User: The target is FtsE, the ATP-binding protein involved in bacterial cell division. What is the site like?

Target sequence: MVRFENVGLRYGLGPEVLRDLSFQIPAHSFQFLTGPSGAGKTSLLRMLFLSLRPTRGLVNMFGQDISLLDKSAIARLRQRIGIVLQDFRLLDHMTTYENVALPFRVMGRDESSYRREVVDLLKWVGLGERMEALPPILSGGEKQRAAIARAVIARPQLLLADEPTGNVDPTLARRLLNLFIQLNKSGTAVIIATHDIALMDQYQARRMVLHESRLHIYE

Starting minibinder sequence: MSEEEREKIKRVFKRIEELEEEMEEMSADEIDSLSVEVLKELEANSLDSLAEFWAVVQDALMDKQ

Predicted complex (target, then binder):
Amino acid sequence: MVRFENVGLRYGLGPEVLRDLSFQIPAHSFQFLTGPSGAGKTSLLRMLFLSLRPTRGLVNMFGQDISLLDKSAIARLRQRIGIVLQDFRLLDHMTTYENVALPFRVMGRDESSYRREVVDLLKWVGLGERMEALPPILSGGEKQRAAIARAVIARPQLLLADEPTGNVDPTLARRLLNLFIQLNKSGTAVIIATHDIALMDQYQARRMVLHESRLHIYE
Amino acid sequence: MSEEEREKIKRVFKRIEELEEEMEEMSADEIDSLSVEVLKELEANSLDSLAEFWAVVQDALMDKQ
Repeated sequence: MVRFENVGLRYGLGPEVLRDLSFQIPAHSFQFLTGPSGAGKTSLLRMLFLSLRPTRGLVNMFGQDISLLDKSAIARLRQRIGIVLQDFRLLDHMTTYENVALPFRVMGRDESSYRREVVDLLKWVGLGERMEALPPILSGGEKQRAAIARAVIARPQLLLADEPTGNVDPTLARRLLNLFIQLNKSGTAVIIATHDIALMDQYQARRMVLHESRLHIYE
Repeated sequence: MSEEEREKIKRVFKRIEELEEEMEEMSADEIDSLSVEVLKELEANSLDSLAEFWAVVQDALMDKQ
């Protein structure tokens, strides 16, 4: 479902931060993405989300060469991708419920068609008493749970998560990992960027390691 | 699709391009506030314009970090 061929990325005139990335993400696969801070994990996730174009190389997403797609086609592909990034926060001028429902709204669905799903997921992630709250009054952990809910609500084909359990207690971290595993078993390809060894020890999966601007994959 | 609908859609896409350029000068809070209002207006139009605008907002907010 994802294929990179000799992909490089640099910002402006700086050195390449990612070099010669050639790899695949199979449909329905589950992998951890690891590497030291600043190794380019967020940059790689942004390229996978189609919000950052490679400087060179070929990116094929869902069977399509993204260099041939216009803005409208890119936007439609992005609807098939759920993402949790610290840099892509909740919208402070929408309630928690409205934020989580955004993927369905962008698809053009009426609220009556999705309201129960959104409410049920919000209750499951422990935000049942916060649905009408605006993000500024939420704790960091509550914001993280809402962002995860938004990323998963529409059951995307690809889920990209950057340190999704970094600000939660171990019990919730295990529940969130189980949610990601259930999504994966239902057909979602999952990439979790983390440095949490305890989390990676709980579930054996493919590991993608960024080191010195290059990616190494361990089955 | 009628010719009136086609012309309305063209104006919406042209406005989205203008907003994308304006967002370069906006703060994250200004983009956040604007996106709430524009999303409401676009929900009555086409799925392509709504999805494209949301993608523009996502990129703009990620770039403001």

Advisor: The site spans target helices and loops, with hydrophobic residues such as F49, L91, L102 and V106 among polar ones such as R46, R78, H93 and R105. All structures and binding effects here are computed, not measured. Each step mutates the incumbent, the best binder so far.

User: Binder A51 grazes target A75, Q79 and V106, and E52 grazes target K71, S72 and A75. What does A51S+E52G do to the interaction?

Advisor: It is predicted to loosen it greatly. No reliable pose emerges; glycine may destabilize binder helix 3.

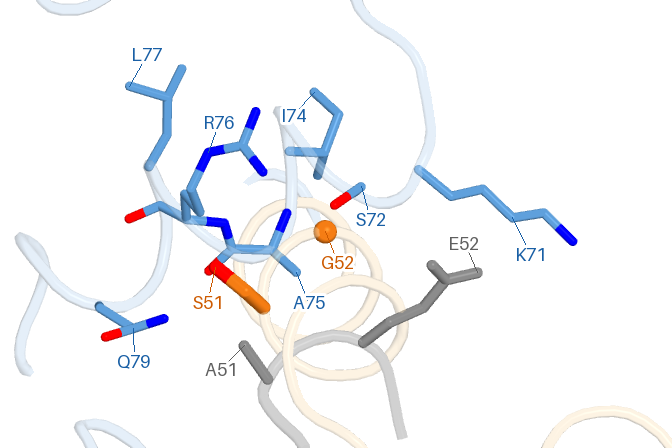
A51S+E52G overlaid on the earlier pose near target S72, A75 and Q79, with old side chains gray, new ones orange and target residues blue. Here and below, any dashes link polar atoms that lie close in one sampled model; the description keeps to bonds found in a majority of the models.

User: Does V36A+L50V+A51E+D59N improve recognition? V36 touches target H93 and M94, L50 touches target V106, and D59 meets target S51 and R78.

Advisor: No, predicted recognition worsens sharply. The placement is uncertain, but smaller hydrophobic side chains and removal of D59's salt bridge to R78 could both hurt.

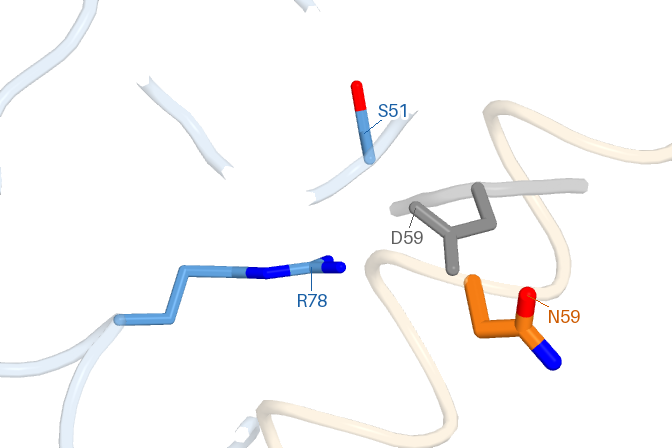
D59N overlaid on the earlier pose, beside target S51 and R78.

User: D32 hydrogen-bonds to the backbone of target D92 and H93. Is D32L+E52Q favourable or unfavourable for binding?

Advisor: Unfavourable, as modelled, and without a dependable pose. Leucine's side chain cannot make those bonds, which may matter.

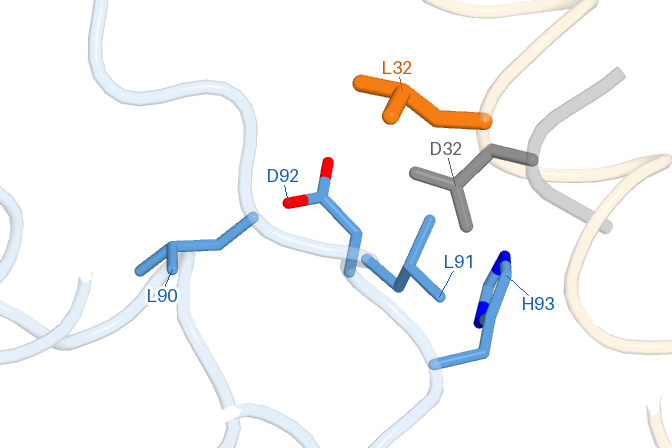
D32L beside target L91, D92 and H93.

User: A51L+D59S changes the alanine near target Q79 and the aspartate paired with target R78. Is it a gain or a loss?

Advisor: Seemingly a large loss in predicted binding. Without a settled pose, crowding by leucine and a missing salt bridge remain guesses.

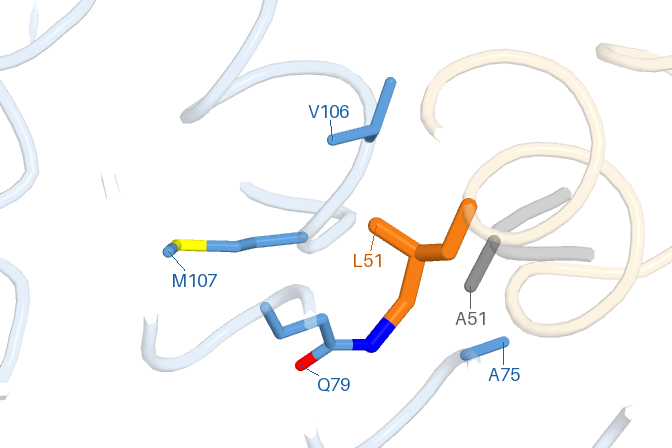
A51L near target A75, Q79 and V106.

User: Does D32L+S33N+Q58M+M62Y undermine the incumbent? S33 touches target H93; Q58 meets target F49, F88 and R78; M62 lies against target R46, F49, L85 and F88.

Advisor: Yes, severely, in the prediction. No trustworthy arrangement appears; losing the hydrogen bonds of binder D32 and Q58 may contribute.

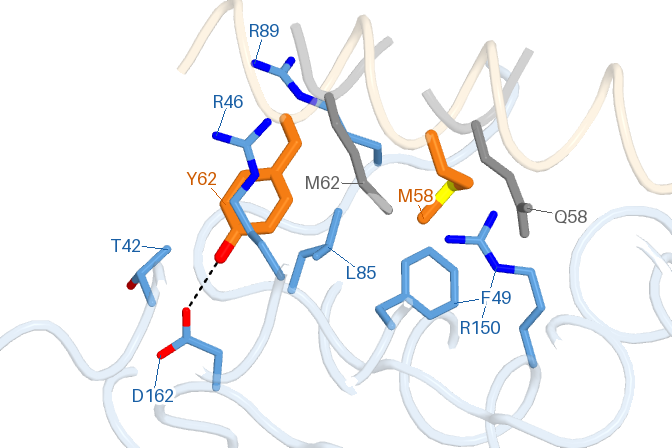
Q58M+M62Y near target R46, F49 and L85.

User: W54 rests against target F88, L91, L102 and V106, while Q58 hydrogen-bonds to target R78. What does W54L+Q58I do?

Advisor: It loosens the modelled interaction greatly, leaving the pose unresolved. Reduced hydrophobic surface, the missing hydrogen bond, or both could explain it.

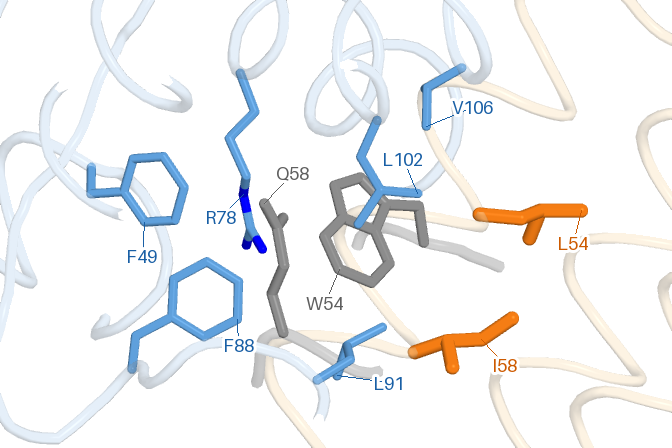
W54L+Q58I overlaid on the earlier pose, near target R78, F88 and L102.

User: E43 forms a salt bridge with target R105, and A55 sits against target A75. Does E43W+L50F+W54V+A55Y improve recognition?

Advisor: No, computed recognition is far worse. The binder has no convincing placement; three new aromatic side chains may be hard to accommodate.

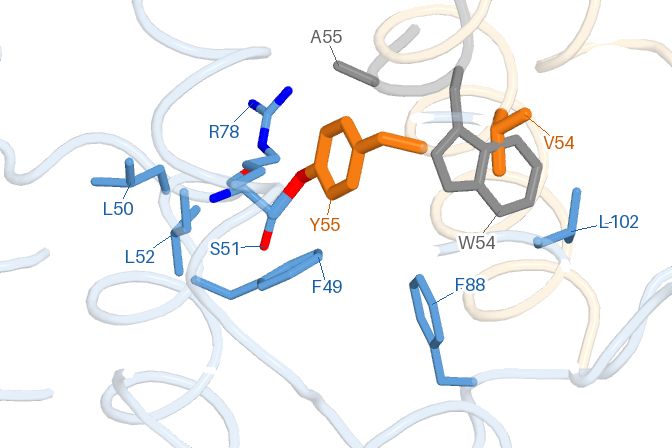
W54V+A55Y near target F49, R78 and F88.

User: D48 pairs with target R76, A51 brushes target Q79, and K64 has no lasting contact. Is D48P+A51S+K64A favourable or unfavourable?

Advisor: Strongly favourable in the prediction, so this becomes the incumbent. Binder S51 hydrogen-bonds to target Q79, while P48 and A64 make no stable contact. Binder V36, L39 and A55 gain packing against target L91, M94 and R78, respectively. Proline may stiffen the loop, but credit cannot be divided, and A51S also appears in the losing first step.

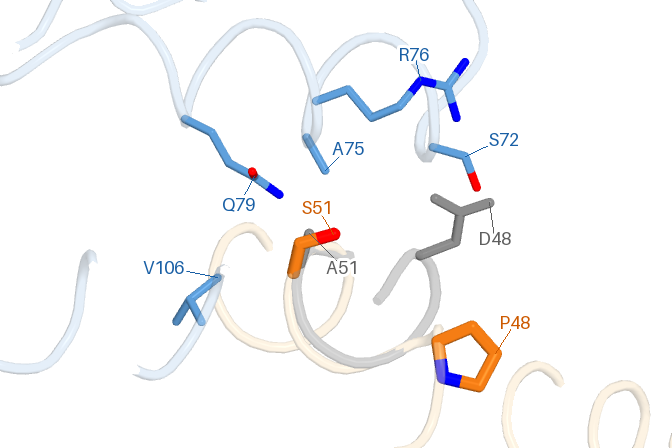
D48P+A51S near target R76 and Q79.

User: Is E20L+L50A+E52Q+L61F a gain or a loss? E20 pairs with target K71, E52 now hydrogen-bonds to target S72, and L61 skims target D87, F88 and L91.

Advisor: A large predicted loss. F61 packs against target R89, L90 and L91, and A50 still touches target V106, but E20's salt bridge and E52's hydrogen bond vanish. Binder D32 and S33 also lose packing on target H93. These losses may outweigh the gains, which include binder E24 pairing with K71.

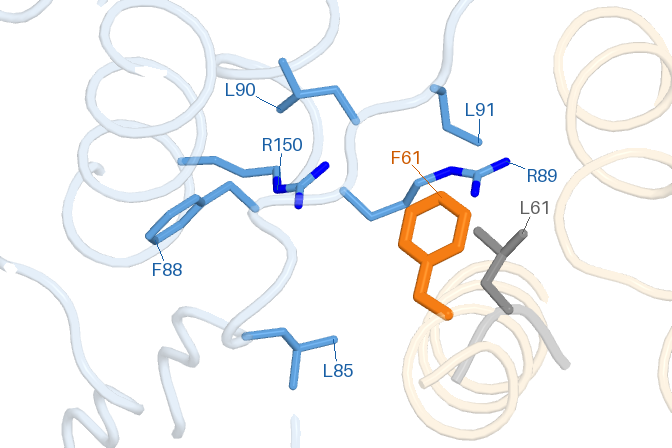
L61F beside target R89, L90 and L91.

User: E20L+L61K replaces that same partner of target K71 and the leucine near target L91. Does it undermine the incumbent?

Advisor: Yes, predicted binding falls steeply, with no credible pose. Lysine may be unwelcome near target R89, though both this step and the previous one carry E20L.

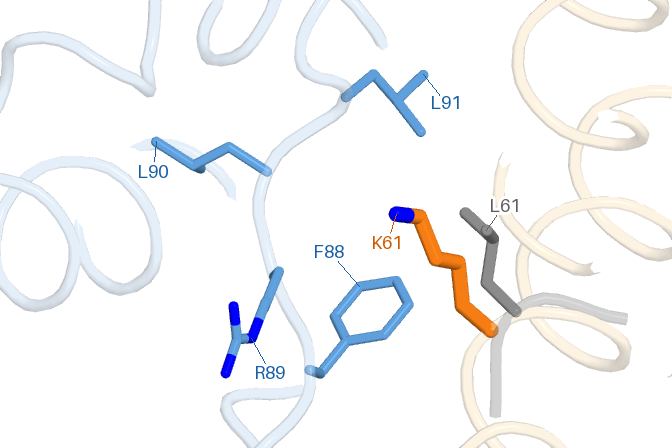
L61K near target F88, R89 and L91.

User: D32 holds the target's D92–H93 backbone, and L39 touches target M94. What does D32F+L39V do to the interaction?

Advisor: It is expected to loosen it greatly. The geometry is uncertain, but phenylalanine cannot replace those hydrogen bonds, and valine may fall short of M94.

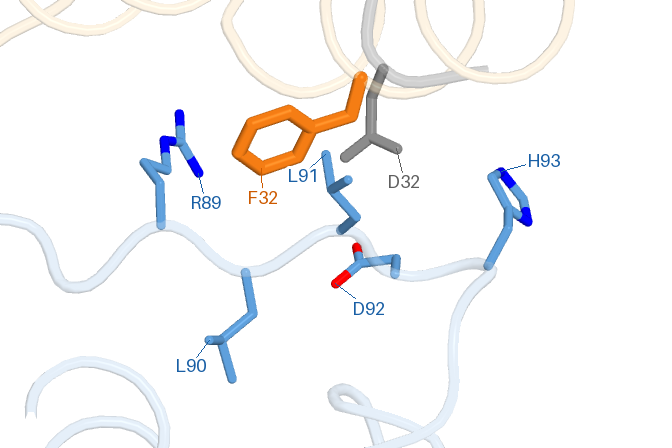
D32F near target L91, D92 and H93.

User: E43 pairs with target R105, and L50 contacts target V106. Does E43Q+L50A+L61Y improve recognition?

Advisor: No, modelled recognition deteriorates badly, and no firm pose results. Removing a charge and trimming leucine plausibly weaken neighbouring contacts.

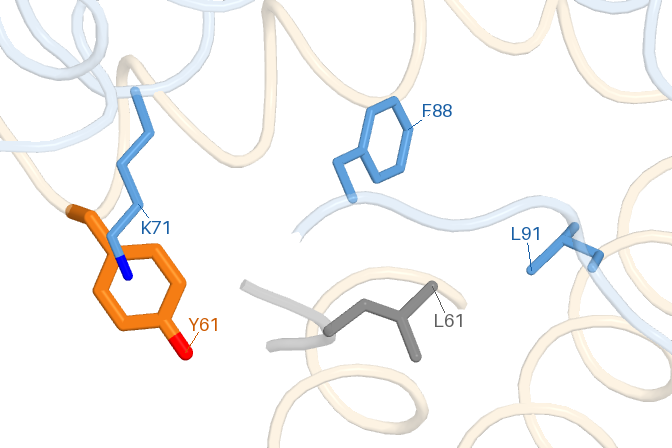
L61Y overlaid on the earlier pose, near target F88 and L91.

User: Binder S49 has no steady partner, while W54 still covers target F88, L91, L102 and V106. Is S49D+W54L favourable or unfavourable?

Advisor: Favourable, as predicted binding improves, and both mutations carry forward. L54 keeps target L102 and V106, while D49 only brushes target R76 and V106. Binder L50 gains a backbone hydrogen bond with V106, and binder A28 and D32 reach target R89. A smaller side chain may let the binder settle differently. W54L loses earlier alongside Q58I, so context seems important.

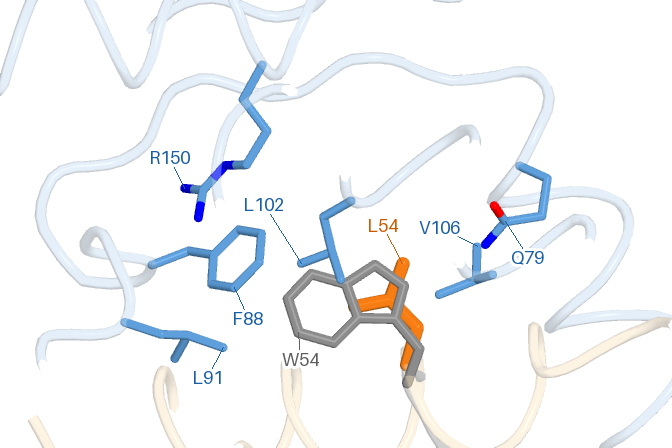
W54L near target F88, L102 and V106.

User: D32 now forms a salt bridge with target R89, L39 touches target M94, and M62 lies against target R46 and F49. Is D32I+L39K+M62R a gain or a loss?

Advisor: Seemingly a heavy loss in computed binding. No pose is dependable, but the step removes a polar anchor and puts positive charges at hydrophobic contacts, both plausible costs.

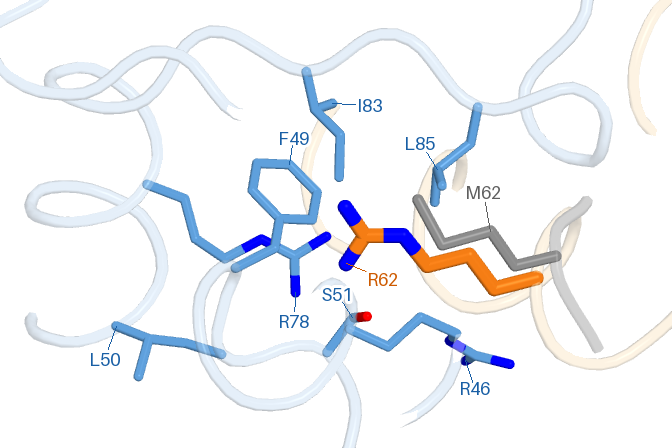
M62R overlaid on the earlier pose, near target R46, F49 and L85.

User: Does L39V+P48D+M62I undermine the incumbent? P48 lightly touches target V106, M107 and G108, and the other two sit as before.

Advisor: Yes, greatly, by prediction. With the placement unresolved, a looser loop or the poor helix-forming tendency of valine and isoleucine are only possibilities.

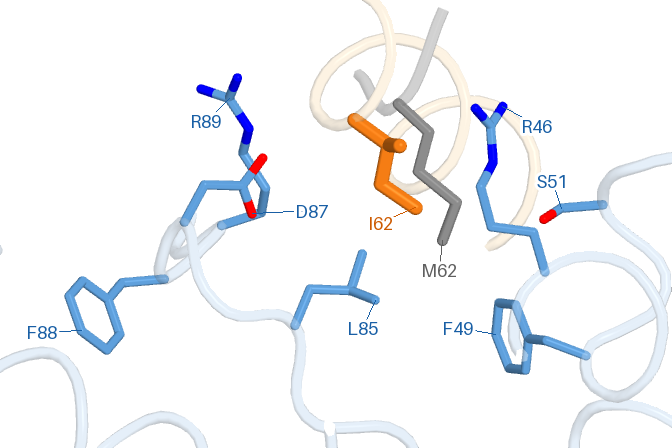
M62I near target R46, F49 and L85.

User: E52 now only grazes target K71, S72 and A75. A55 touches A75 and has a backbone hydrogen bond with target R78. What does E52L+A55S do?

Advisor: It loosens the predicted interaction greatly. L52 has no lasting contact, S55 merely brushes A75, and binder A28, D29 and D32 lose contacts with target R89. Serine's hydroxyl may suit this close fit poorly.

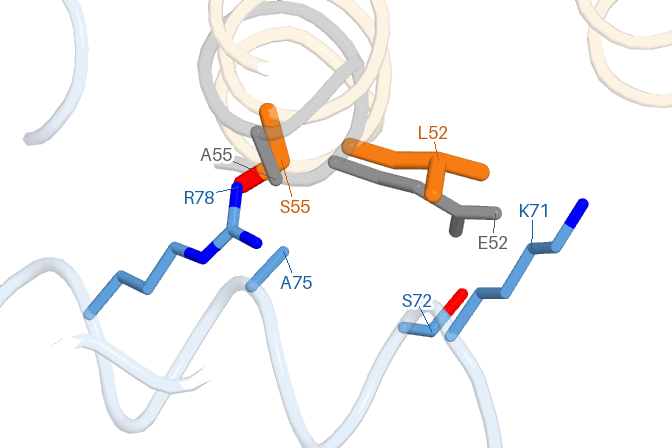
E52L+A55S near target S72, A75 and R78.

User: Does D32S+S33K+N45M+S46G improve recognition? D32 pairs with target R89 but lies near negatively charged target D92. S33 skims target H93, and N45 and S46 lack steady partners.

Advisor: Yes, predicted recognition improves, making this the incumbent. S32 hydrogen-bonds to target H93 and the D92–H93 backbone, while K33 adds packing and a backbone hydrogen bond with H93. Binder L39 and E43 pack against target R105, and P48 bonds to target G108 through the backbone, although some R89 contacts go. Serine may preserve hydrogen bonding without charge repulsion, but its effect is not isolated.

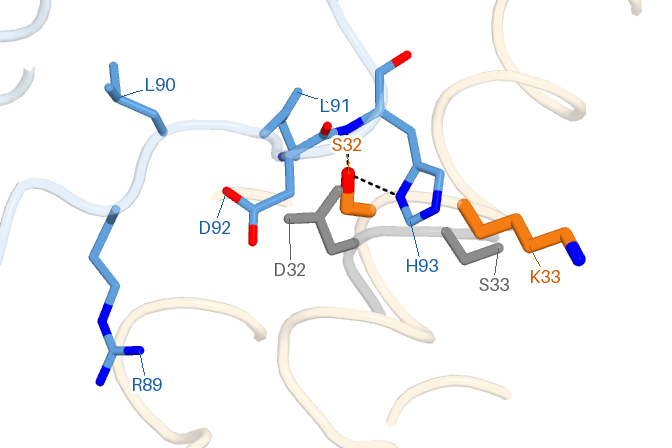
D32S+S33K beside target D92 and H93.

User: D29 sits near the like charge of target D92, and E52 hydrogen-bonds to target S72. Is D29E+E52L favourable or unfavourable?

Advisor: Neither; it looks neutral in the prediction, so the incumbent stays. E29 grazes target H93, L52 packs against target K71 and A75, and binder M62 gains target F88. Packing may offset the lost bond. This also hints that A55S drives the loss with E52L+A55S, though the backgrounds differ.

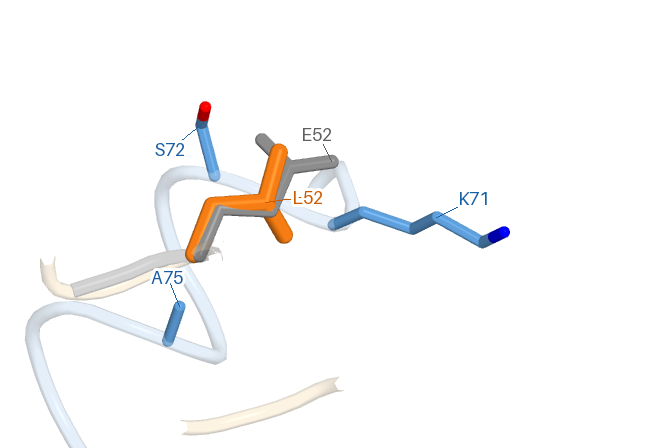
E52L near target K71, S72 and A75.

User: Which design is best overall?

Advisor: The one carrying D32S+S33K+N45M+S46G+D48P+S49D+A51S+W54L+K64A. It is predicted to bind far better than the start, with a confidently modelled interface.

Final sequence: MSEEEREKIKRVFKRIEELEEEMEEMSADEISKLSVEVLKELEAMGLPDLSEFLAVVQDALMDAQ

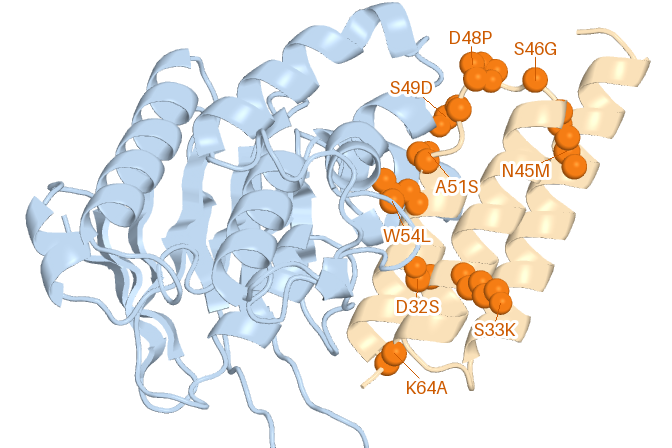
The final complex, with the target pale blue, the binder pale orange and side chains that differ from the start as orange spheres.

User: What does this target want from a binder?

Advisor: On binder helix 2, the predictions favour a small hydrogen-bonding residue at 32 for the target's D92–H93 loop, hydrophobic residues at 36 and 39, and an acid at 43 facing target R105. In the binder's loop, P48 and L50 make backbone bonds to target G108 and V106.

On helix 3, they favour small residues at 51 and 55 against target A75, leucine at 54 against target L102 and V106, glutamine at 58 for target R78, leucine at 61 by target L91, and methionine at 62 against target F49 and L85. Binder acids at 20, 59 and 63 pair with target K71, R78 and R46.

The predictions disfavour designs with a hydrophobic residue at 32, smaller side chains at 39 or 50, more bulk at 55, positive charge at 61 or 62, or no acid at 20, 43 or 59. Since every step combines mutations, these preferences remain inferences.